Substitutions in a nanobody directed at the protease Prp

The target is Prp, a bacterial cysteine protease involved in ribosomal protein processing.

Target sequence: MISMEIKRDKRGRIVFFRAKGHSGYKKKGEDIVCAGVSAILQTTLLGLSKHLNMRLDVIKEEGYLEVKILDEPLSTASSILEAMLLGLLEIKDKYPKYLEIIQI

Starting nanobody (VHH): QVQLVESGGGLVQAGGSLRLSCAASGSLSSFIFMGWYRQAPGKERELVAAIYGASGRTYYADSVKGRFTISRDNAKNTVYLQMNSLKPEDTAVYYCAALRRSDHEMYWGQGTQVTVSS

In silico complex, binder last:
């Protein structure tokens, strides 16, 4: 199971997310749940860092990704992060045993 | 601005039910989502359930799935949380929250205490 944690500040802006674990849906290289989650997270990081040039604190290890947004998210950054969350929710709807999403 | 007026909290025995209500001062379609957070003493707040204004899509925390139901009445600009099969672990302050699309700001209700006795 992949465990996602997503944190909003009191203004409702996504300021942190963490992914840990492996889905266990299929073996490595054939696991469309892991591939889908990874694609969404990597696309989000590219949009924040390379397109918007935002400062991020990123911890990346095998089976673990943690991202803290260091700048106050502008509406453009919030749009990318909300799209990330919606994509993850779509995967959870189809594969509820393999992806958990905790929002705080 | 946005006002959220919540009601329906209280004391209930384990296995019982409560229904929370949250009335918004404007159209529900103006929100990216509207829903309920809860916070127990010494714990971080968590999103319990939400409904997305444009699509009507629902979200539930795994700890409440199958027991809690979020719904809305667009004519009354009101969102409801039906809480069934309540457990002592559901004891918390429940906050209505709404994320407005136009400014990406979260608006909060006053909070209502839910206490589930064993």
């Amino acid at each position: 199971m992949i465990s996602m944690e997503i944190k909003r500040d009191k203004r409702g802006r996504i300021v942190f997310f963490r992914a840990k674990g492996h889905s266990g849906y299929k073996k490595k290289g054939e696991d469309i749940v892991c591939a889908g989650v990874s694609a969404i997270l990597q696309t989000t990081l590219l949009g924040l860092s390379k397109h918007l040039n935002m400062r991020l604190d990123v911890i990346k290890e095998e089976g673990y990704l943690e991202v803290k947004i260091l700048d106050e998210p502008l509406s453009t950054a919030s749009s990318i992060l909300e799209a990330m969350l919606l994509g993850l929710l779509e995967i959870k709807d189809k594969y509820p045993k393999y992806l958990e999403i905790i929002q705080i | 601005q946005v006002q959220l007026v919540e009601s329906g909290g209280g004391l209930v025995q384990a296995g019982g039910s409560l229904r929370l209500s949250c009335a918004a001062s404007g159209s529900l379609s103006s929100f990216i989502f509207m829903g309920w957070y809860r916070q127990a003493p010494g714990k971080e707040r968590e999103l319990v359930a939400a409904i997305y204004g444009a699509s009507g899509r629902t979200y539930y925390a795994d700890s409440v799935k199958g027991r809690f139901t979020i719904s809305r009445d667009n004519a009354k600009n009101t969102v409801y949380l039906q809480m069934n099969s309540l457990k002592p672990e559901d004891t918390a302050v429940y906050y209505c929250a709404a994320l407005r699309r136009s400014d990406h700001e979260m608006y909060w209700g006053q909070g209502t205490q839910v206490t589930v006795s064993s």

The site on Prp has three parts. A helical face runs from S75, S78 and S79 past E82 to the hydrophobic L85, L86 and L89 and the acidic E90 and D93. Strands contribute R8 and I101 to Q103, and a basic loop contributes R11, G12 and R13.

All structures and outcomes here are computed rather than measured, so every effect on binding is a prediction. Numbering is sequential along each chain and follows no antibody scheme. Substitutions are always in the binder, and each mutant is built on and compared with the template, the best design so far.

1. S55R/R57I changes two CDR2 positions. S55 has no steady contact, while R57 lies against target L89 and E90 and forms salt bridges with E90 and D93. Predicted affinity rises, and the mutant becomes the template. R55 takes over the salt bridges and I57 rests on E90. Elsewhere, binder I32, Y52 and H104 gain contacts with the helical face, while M106 and W108 give up some at the basic loop. Dividing charge pairing and packing between two positions may help, though neither substitution is tested alone.

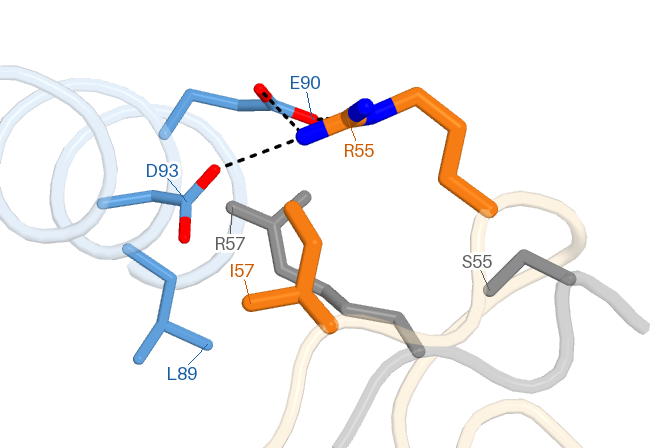
S55R/R57I beside target L89, E90 and D93, with old side chains gray, new ones orange and target residues blue. Only one of the repeated predictions is pictured each time, with dashes for its possible hydrogen bonds; a bond that most other predictions lack is treated as absent in the text.

2. Y59W/H104Q spans CDR2 and CDR3. Y59 touches target Q103 and hydrogen bonds to its backbone; H104 contacts target R13, S75, S78 and S79. Predicted affinity rises, and both substitutions are carried forward. W59 spreads across target L89, I101, I102 and Q103 and hydrogen bonds to the I101 backbone, while Q104 hydrogen bonds to S79. The larger indole plausibly bridges helix and strand, although the gain belongs to the pair.

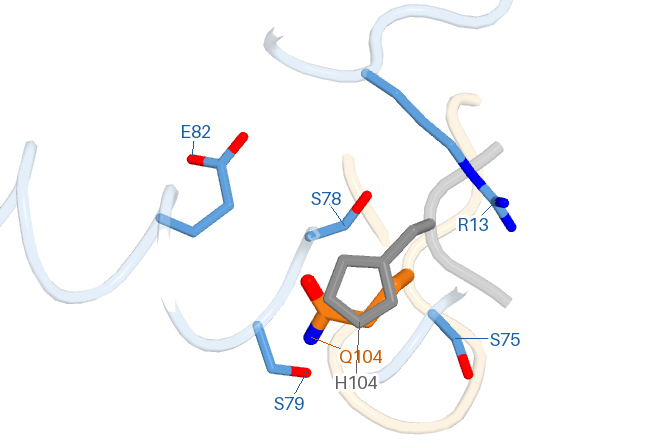
H104Q among target R13, S75, S78, S79 and E82.

3. F33M/W59Y replaces the CDR1 ring lying on target R8 and the tryptophan spanning target L89 and I101 to Q103. Predicted affinity falls, so the template stays. M33 finds no stable partner, and Y59 reaches only Q103. Lost packing at either position could account for the drop.

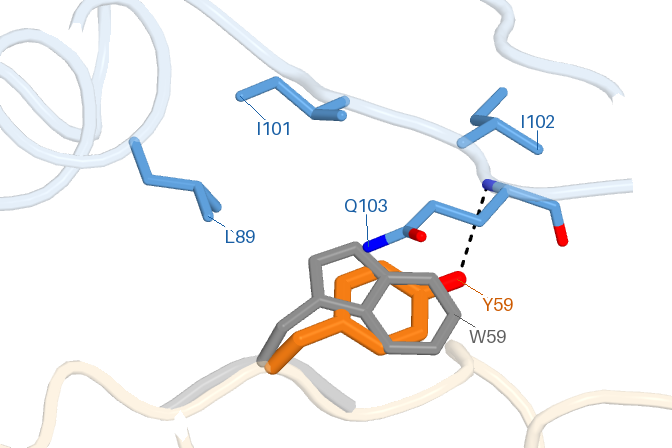
W59Y beside target L89, I101, I102 and Q103.

4. Y52R/R55E alters CDR2, where Y52 covers target L85, L86 and L89 and hydrogen bonds to Q103, and R55 pairs with target E90. Predicted affinity falls sharply. The mutant has no reliable modelled pose, so its contacts are unknown. A charge over the leucines and a glutamate facing an acidic patch are both likely to be costly.

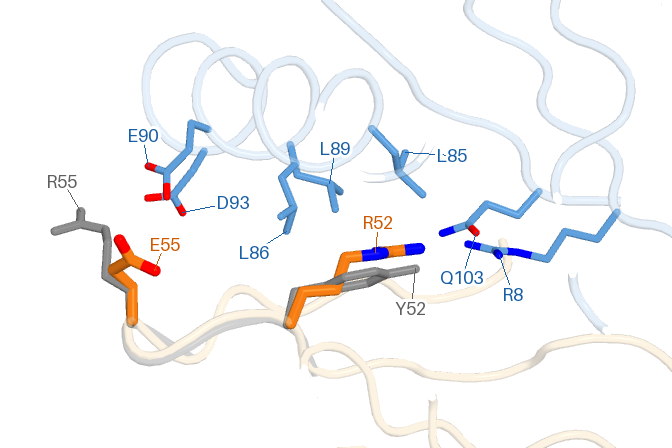
Y52R/R55E laid onto the template's pose, near target L85, L86, L89, E90 and D93.

5. F33Y/E105D adds a hydroxyl to the ring against target R8 and shortens the CDR3 acid that pairs with target R11 and R13. The result is a large fall in predicted affinity. Y33 still lies on R8 and D105 keeps the salt bridges, so the contacts do not explain the loss.

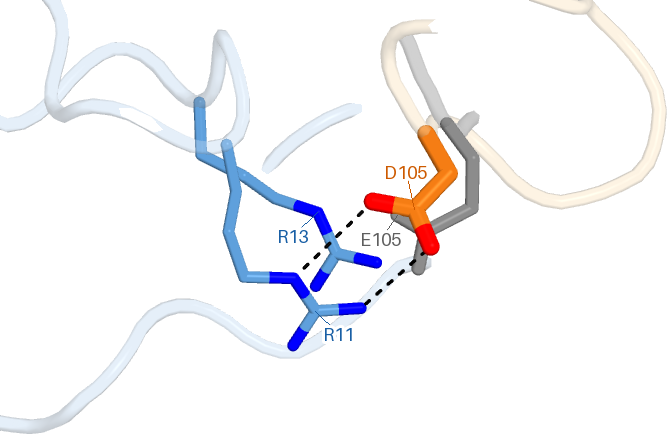
E105D beside target R11 and R13.

6. D103Q/M106D changes CDR3, where binder D103 only grazes target R13 and S75, and M106 sits against target G12. Predicted affinity falls steeply, and the binder can no longer be placed with confidence. Aspartate may be a poor replacement for a nonpolar side chain covering glycine, even in a basic loop, but D103Q could also contribute.

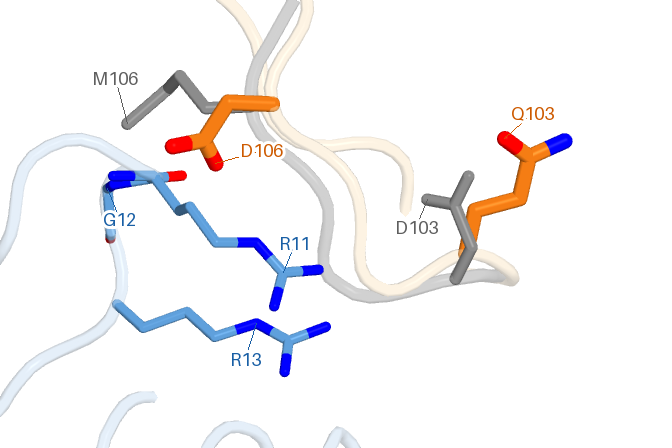
D103Q/M106D laid onto the template's pose, near target R11, G12 and R13.

7. R55F/I57L replaces the arginine paired with target E90 and the isoleucine touching target L89 and E90. This mutant's predicted affinity falls. L57 retains the packing and also reaches D93, whereas F55 makes only marginal contact with E90. The missing salt bridge is the likely cause.

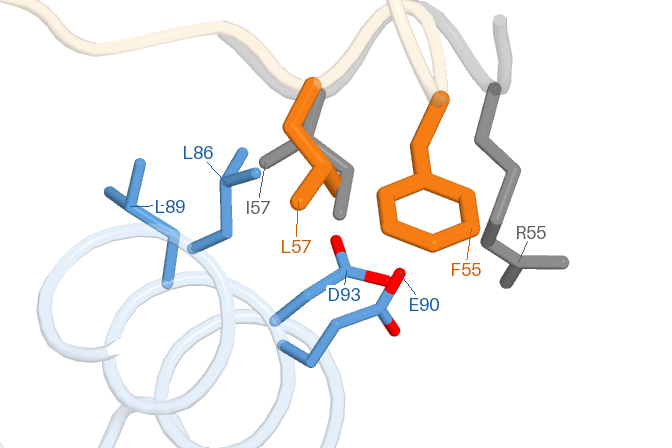
R55F/I57L near target L86, L89, E90 and D93.

8. R55K/I57L combines the same leucine with a lysine in place of the arginine that pairs with target E90. Predicted affinity is essentially unchanged, and the template is kept. K55 preserves both packing and the salt bridge with E90. This mutant differs from the previous one only at position 55, which suggests that positive charge matters there.

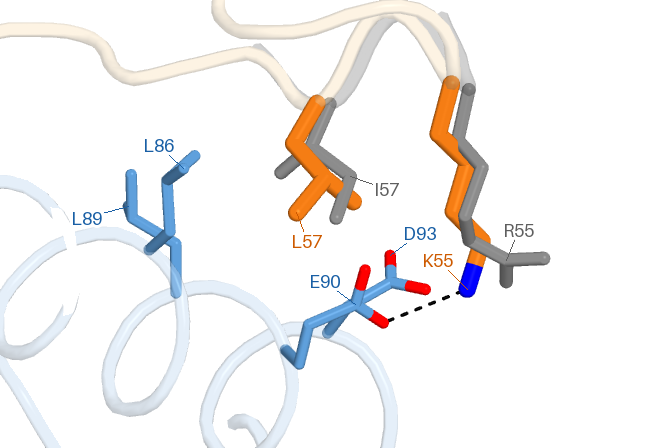
R55K/I57L near target L86, L89, E90 and D93.

9. I32W/I57R enlarges a CDR1 residue that just brushes target L86, and restores arginine where I57 meets target L89 and E90. Predicted affinity falls by a wide margin. W32 contacts target E82 and L86, and R57 forms salt bridges with E90 and D93. Binder M106 and W108 regain contacts too, but F33 loses target R8, Y52 loses L86 and W59 loses L89. The added bulk may displace aromatic packing that is worth more than the new contacts.

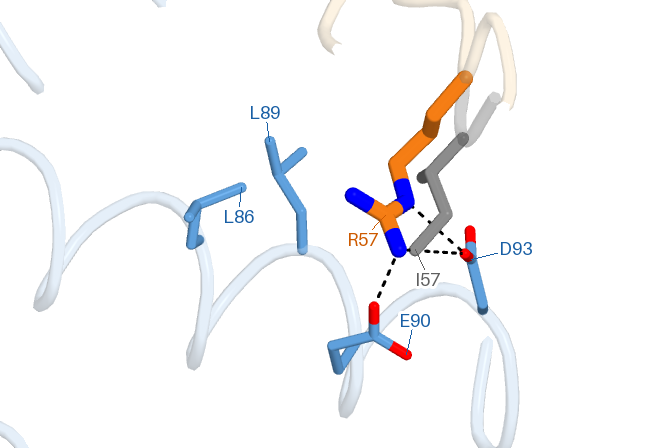
I57R near target L86, L89, E90 and D93.

10. Y52F/R55H removes the hydroxyl from the tyrosine that covers the target leucines and bonds to Q103, and replaces the arginine paired with target E90. A steep fall in predicted affinity follows, with no dependable pose. Phenylalanine cannot make that side-chain hydrogen bond, and histidine is mostly uncharged at neutral pH, so either loss may be responsible.

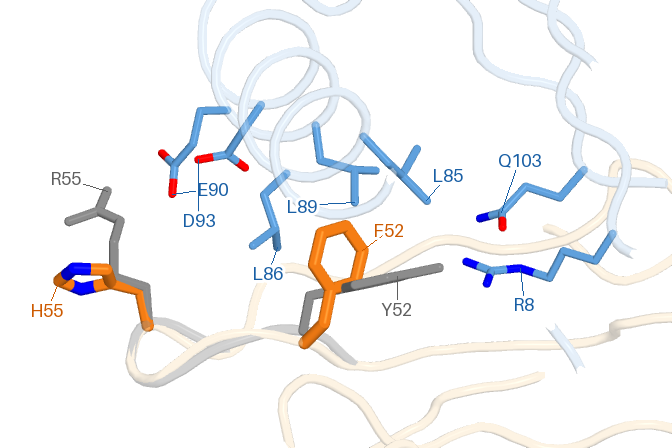
Y52F/R55H laid onto the template's pose, near target L85, L86, L89, E90 and Q103.

11. F33N/Y52I exchanges the rings resting on target R8 and on target L85, L86 and L89 for smaller side chains. Predicted affinity falls far below the template's, and the modelled placement is unreliable. Asparagine and isoleucine probably cannot cover the same surface, though their effects cannot be separated.

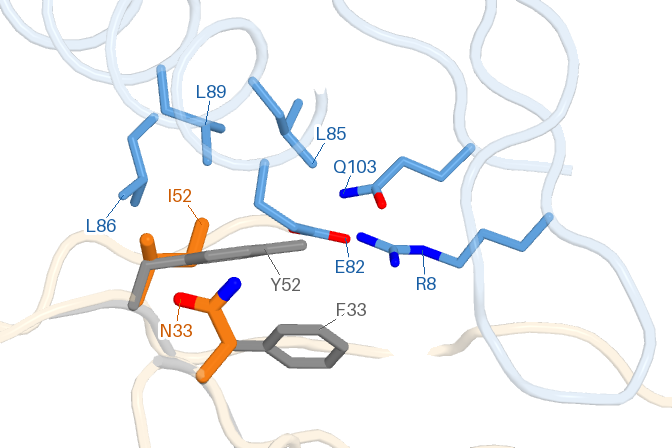
F33N/Y52I laid onto the template's pose, near target R8, L85, L86 and L89.

12. I32T is a single CDR1 substitution at the residue that lightly touches target L86. Predicted affinity rises, making this the new template. T32 settles against target E82, and binder Q104 gains a hydrogen bond to target S78. A small polar side chain seems to suit the neighbourhood of the glutamate better than isoleucine does.

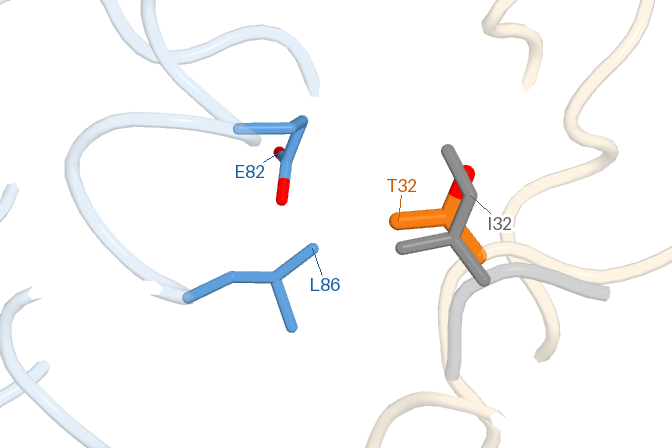
I32T beside target E82 and L86.

13. W59Y/E105D shrinks the ring spanning target L89 and I101 to Q103, and the acid paired with target R11 and R13. Predicted affinity falls sharply. Y59 contacts only Q103, D105 keeps its salt bridges, and binder Q104 loses its bond to target S78. E105D also appears in the large loss of mutant 5, hinting that side-chain length matters, but neither mutant isolates it.

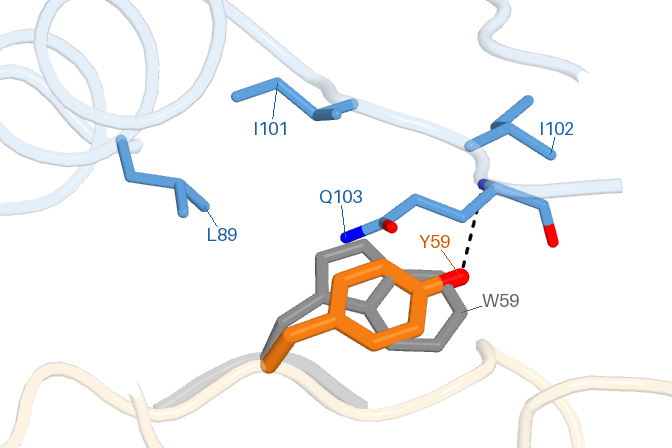
W59Y near target L89 and I101 to Q103.

14. E105F puts an aromatic ring in place of the glutamate bridging target R11 and R13. Predicted affinity falls. F105 only skims R11, binder D103 and Q104 lose their backbone hydrogen bonds to R13, and Q104 loses its bond to target S78. In this template, the salt bridges appear to help hold the neighbouring CDR3 residues in place.

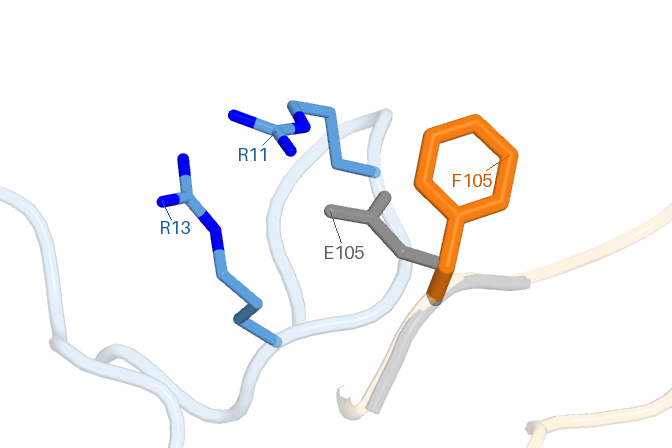
E105F beside target R11 and R13.

15. D103S/E105F repeats that substitution and also replaces binder D103, whose backbone hydrogen bonds to target R13. Predicted affinity holds about level, and the template stays. S103 has no lasting contact, but F105 now lies against target R11 and R13, and binder Q104 gains contacts with R13 and the target P73 backbone. Some CDR2 packing is lost. D103S thus offsets the cost of E105F, perhaps by letting the loop reposition the ring.

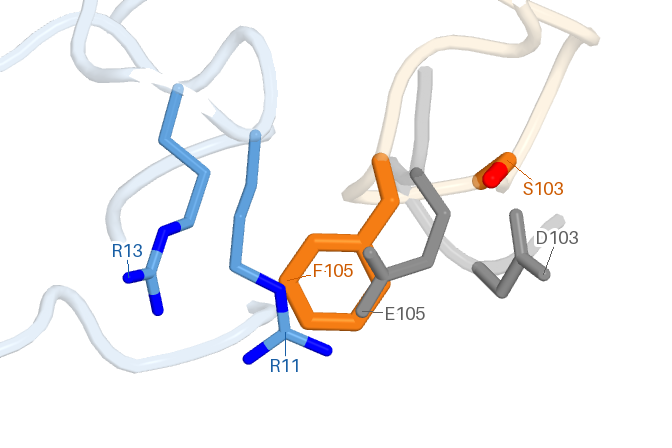
D103S/E105F beside target R11 and R13.

16. F33M/E105F replaces the ring on target R8 and the glutamate paired with target R11 and R13. Here predicted affinity falls. Neither new side chain keeps a steady contact, and the same CDR3 hydrogen bonds disappear as with E105F alone, which may explain much of the loss.

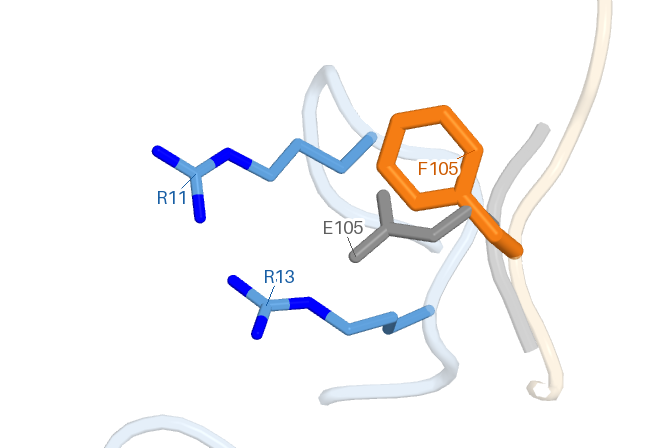
E105F near target R11 and R13.

The best design is mutant 12, which carries I32T/S55R/R57I/Y59W/H104Q. Its predicted affinity is far above that of the starting nanobody, and its interface is modelled with confidence.

Final sequence: QVQLVESGGGLVQAGGSLRLSCAASGSLSSFTFMGWYRQAPGKERELVAAIYGARGITWYADSVKGRFTISRDNAKNTVYLQMNSLKPEDTAVYYCAALRRSDQEMYWGQGTQVTVSS

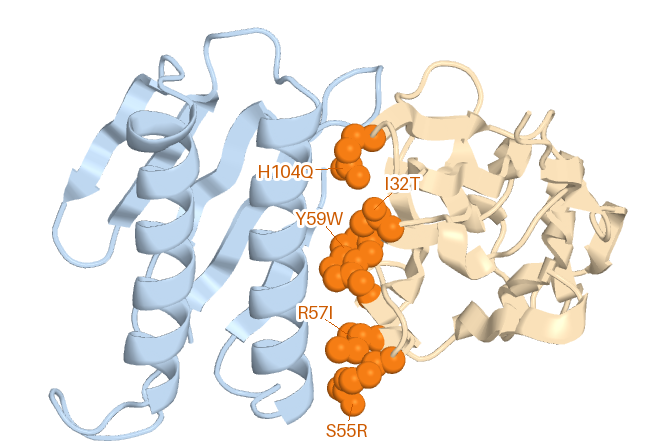
The whole final complex, with the target pale blue, the binder pale orange and side chains that differ from the start as orange spheres.

The predictions favor a binder with aromatic side chains at the centre of the interface: Y52 over target L85, L86 and L89 with a hydrogen bond to Q103, W59 between L89 and the I101 to Q103 strand, and F33 on R8. Facing target E90 and D93, they favor a positive charge at binder position 55 and an aliphatic residue at 57, with K55/L57 doing about as well as R55/I57. Small, polar T32 suits target E82. In CDR3, the favored arrangement has Q104 at target S75 and S78, E105 paired with R11 and R13, and M106 over G12.

The predictions disfavor a neutral or acidic residue at binder position 55, added bulk at 32 and 57 together, and phenylalanine at 105 unless S103 accompanies it. Every mutant that replaces F33, Y52, W59 or M106, or shortens E105 to aspartate, also loses predicted affinity, although these substitutions all come in pairs and their individual costs remain uncertain.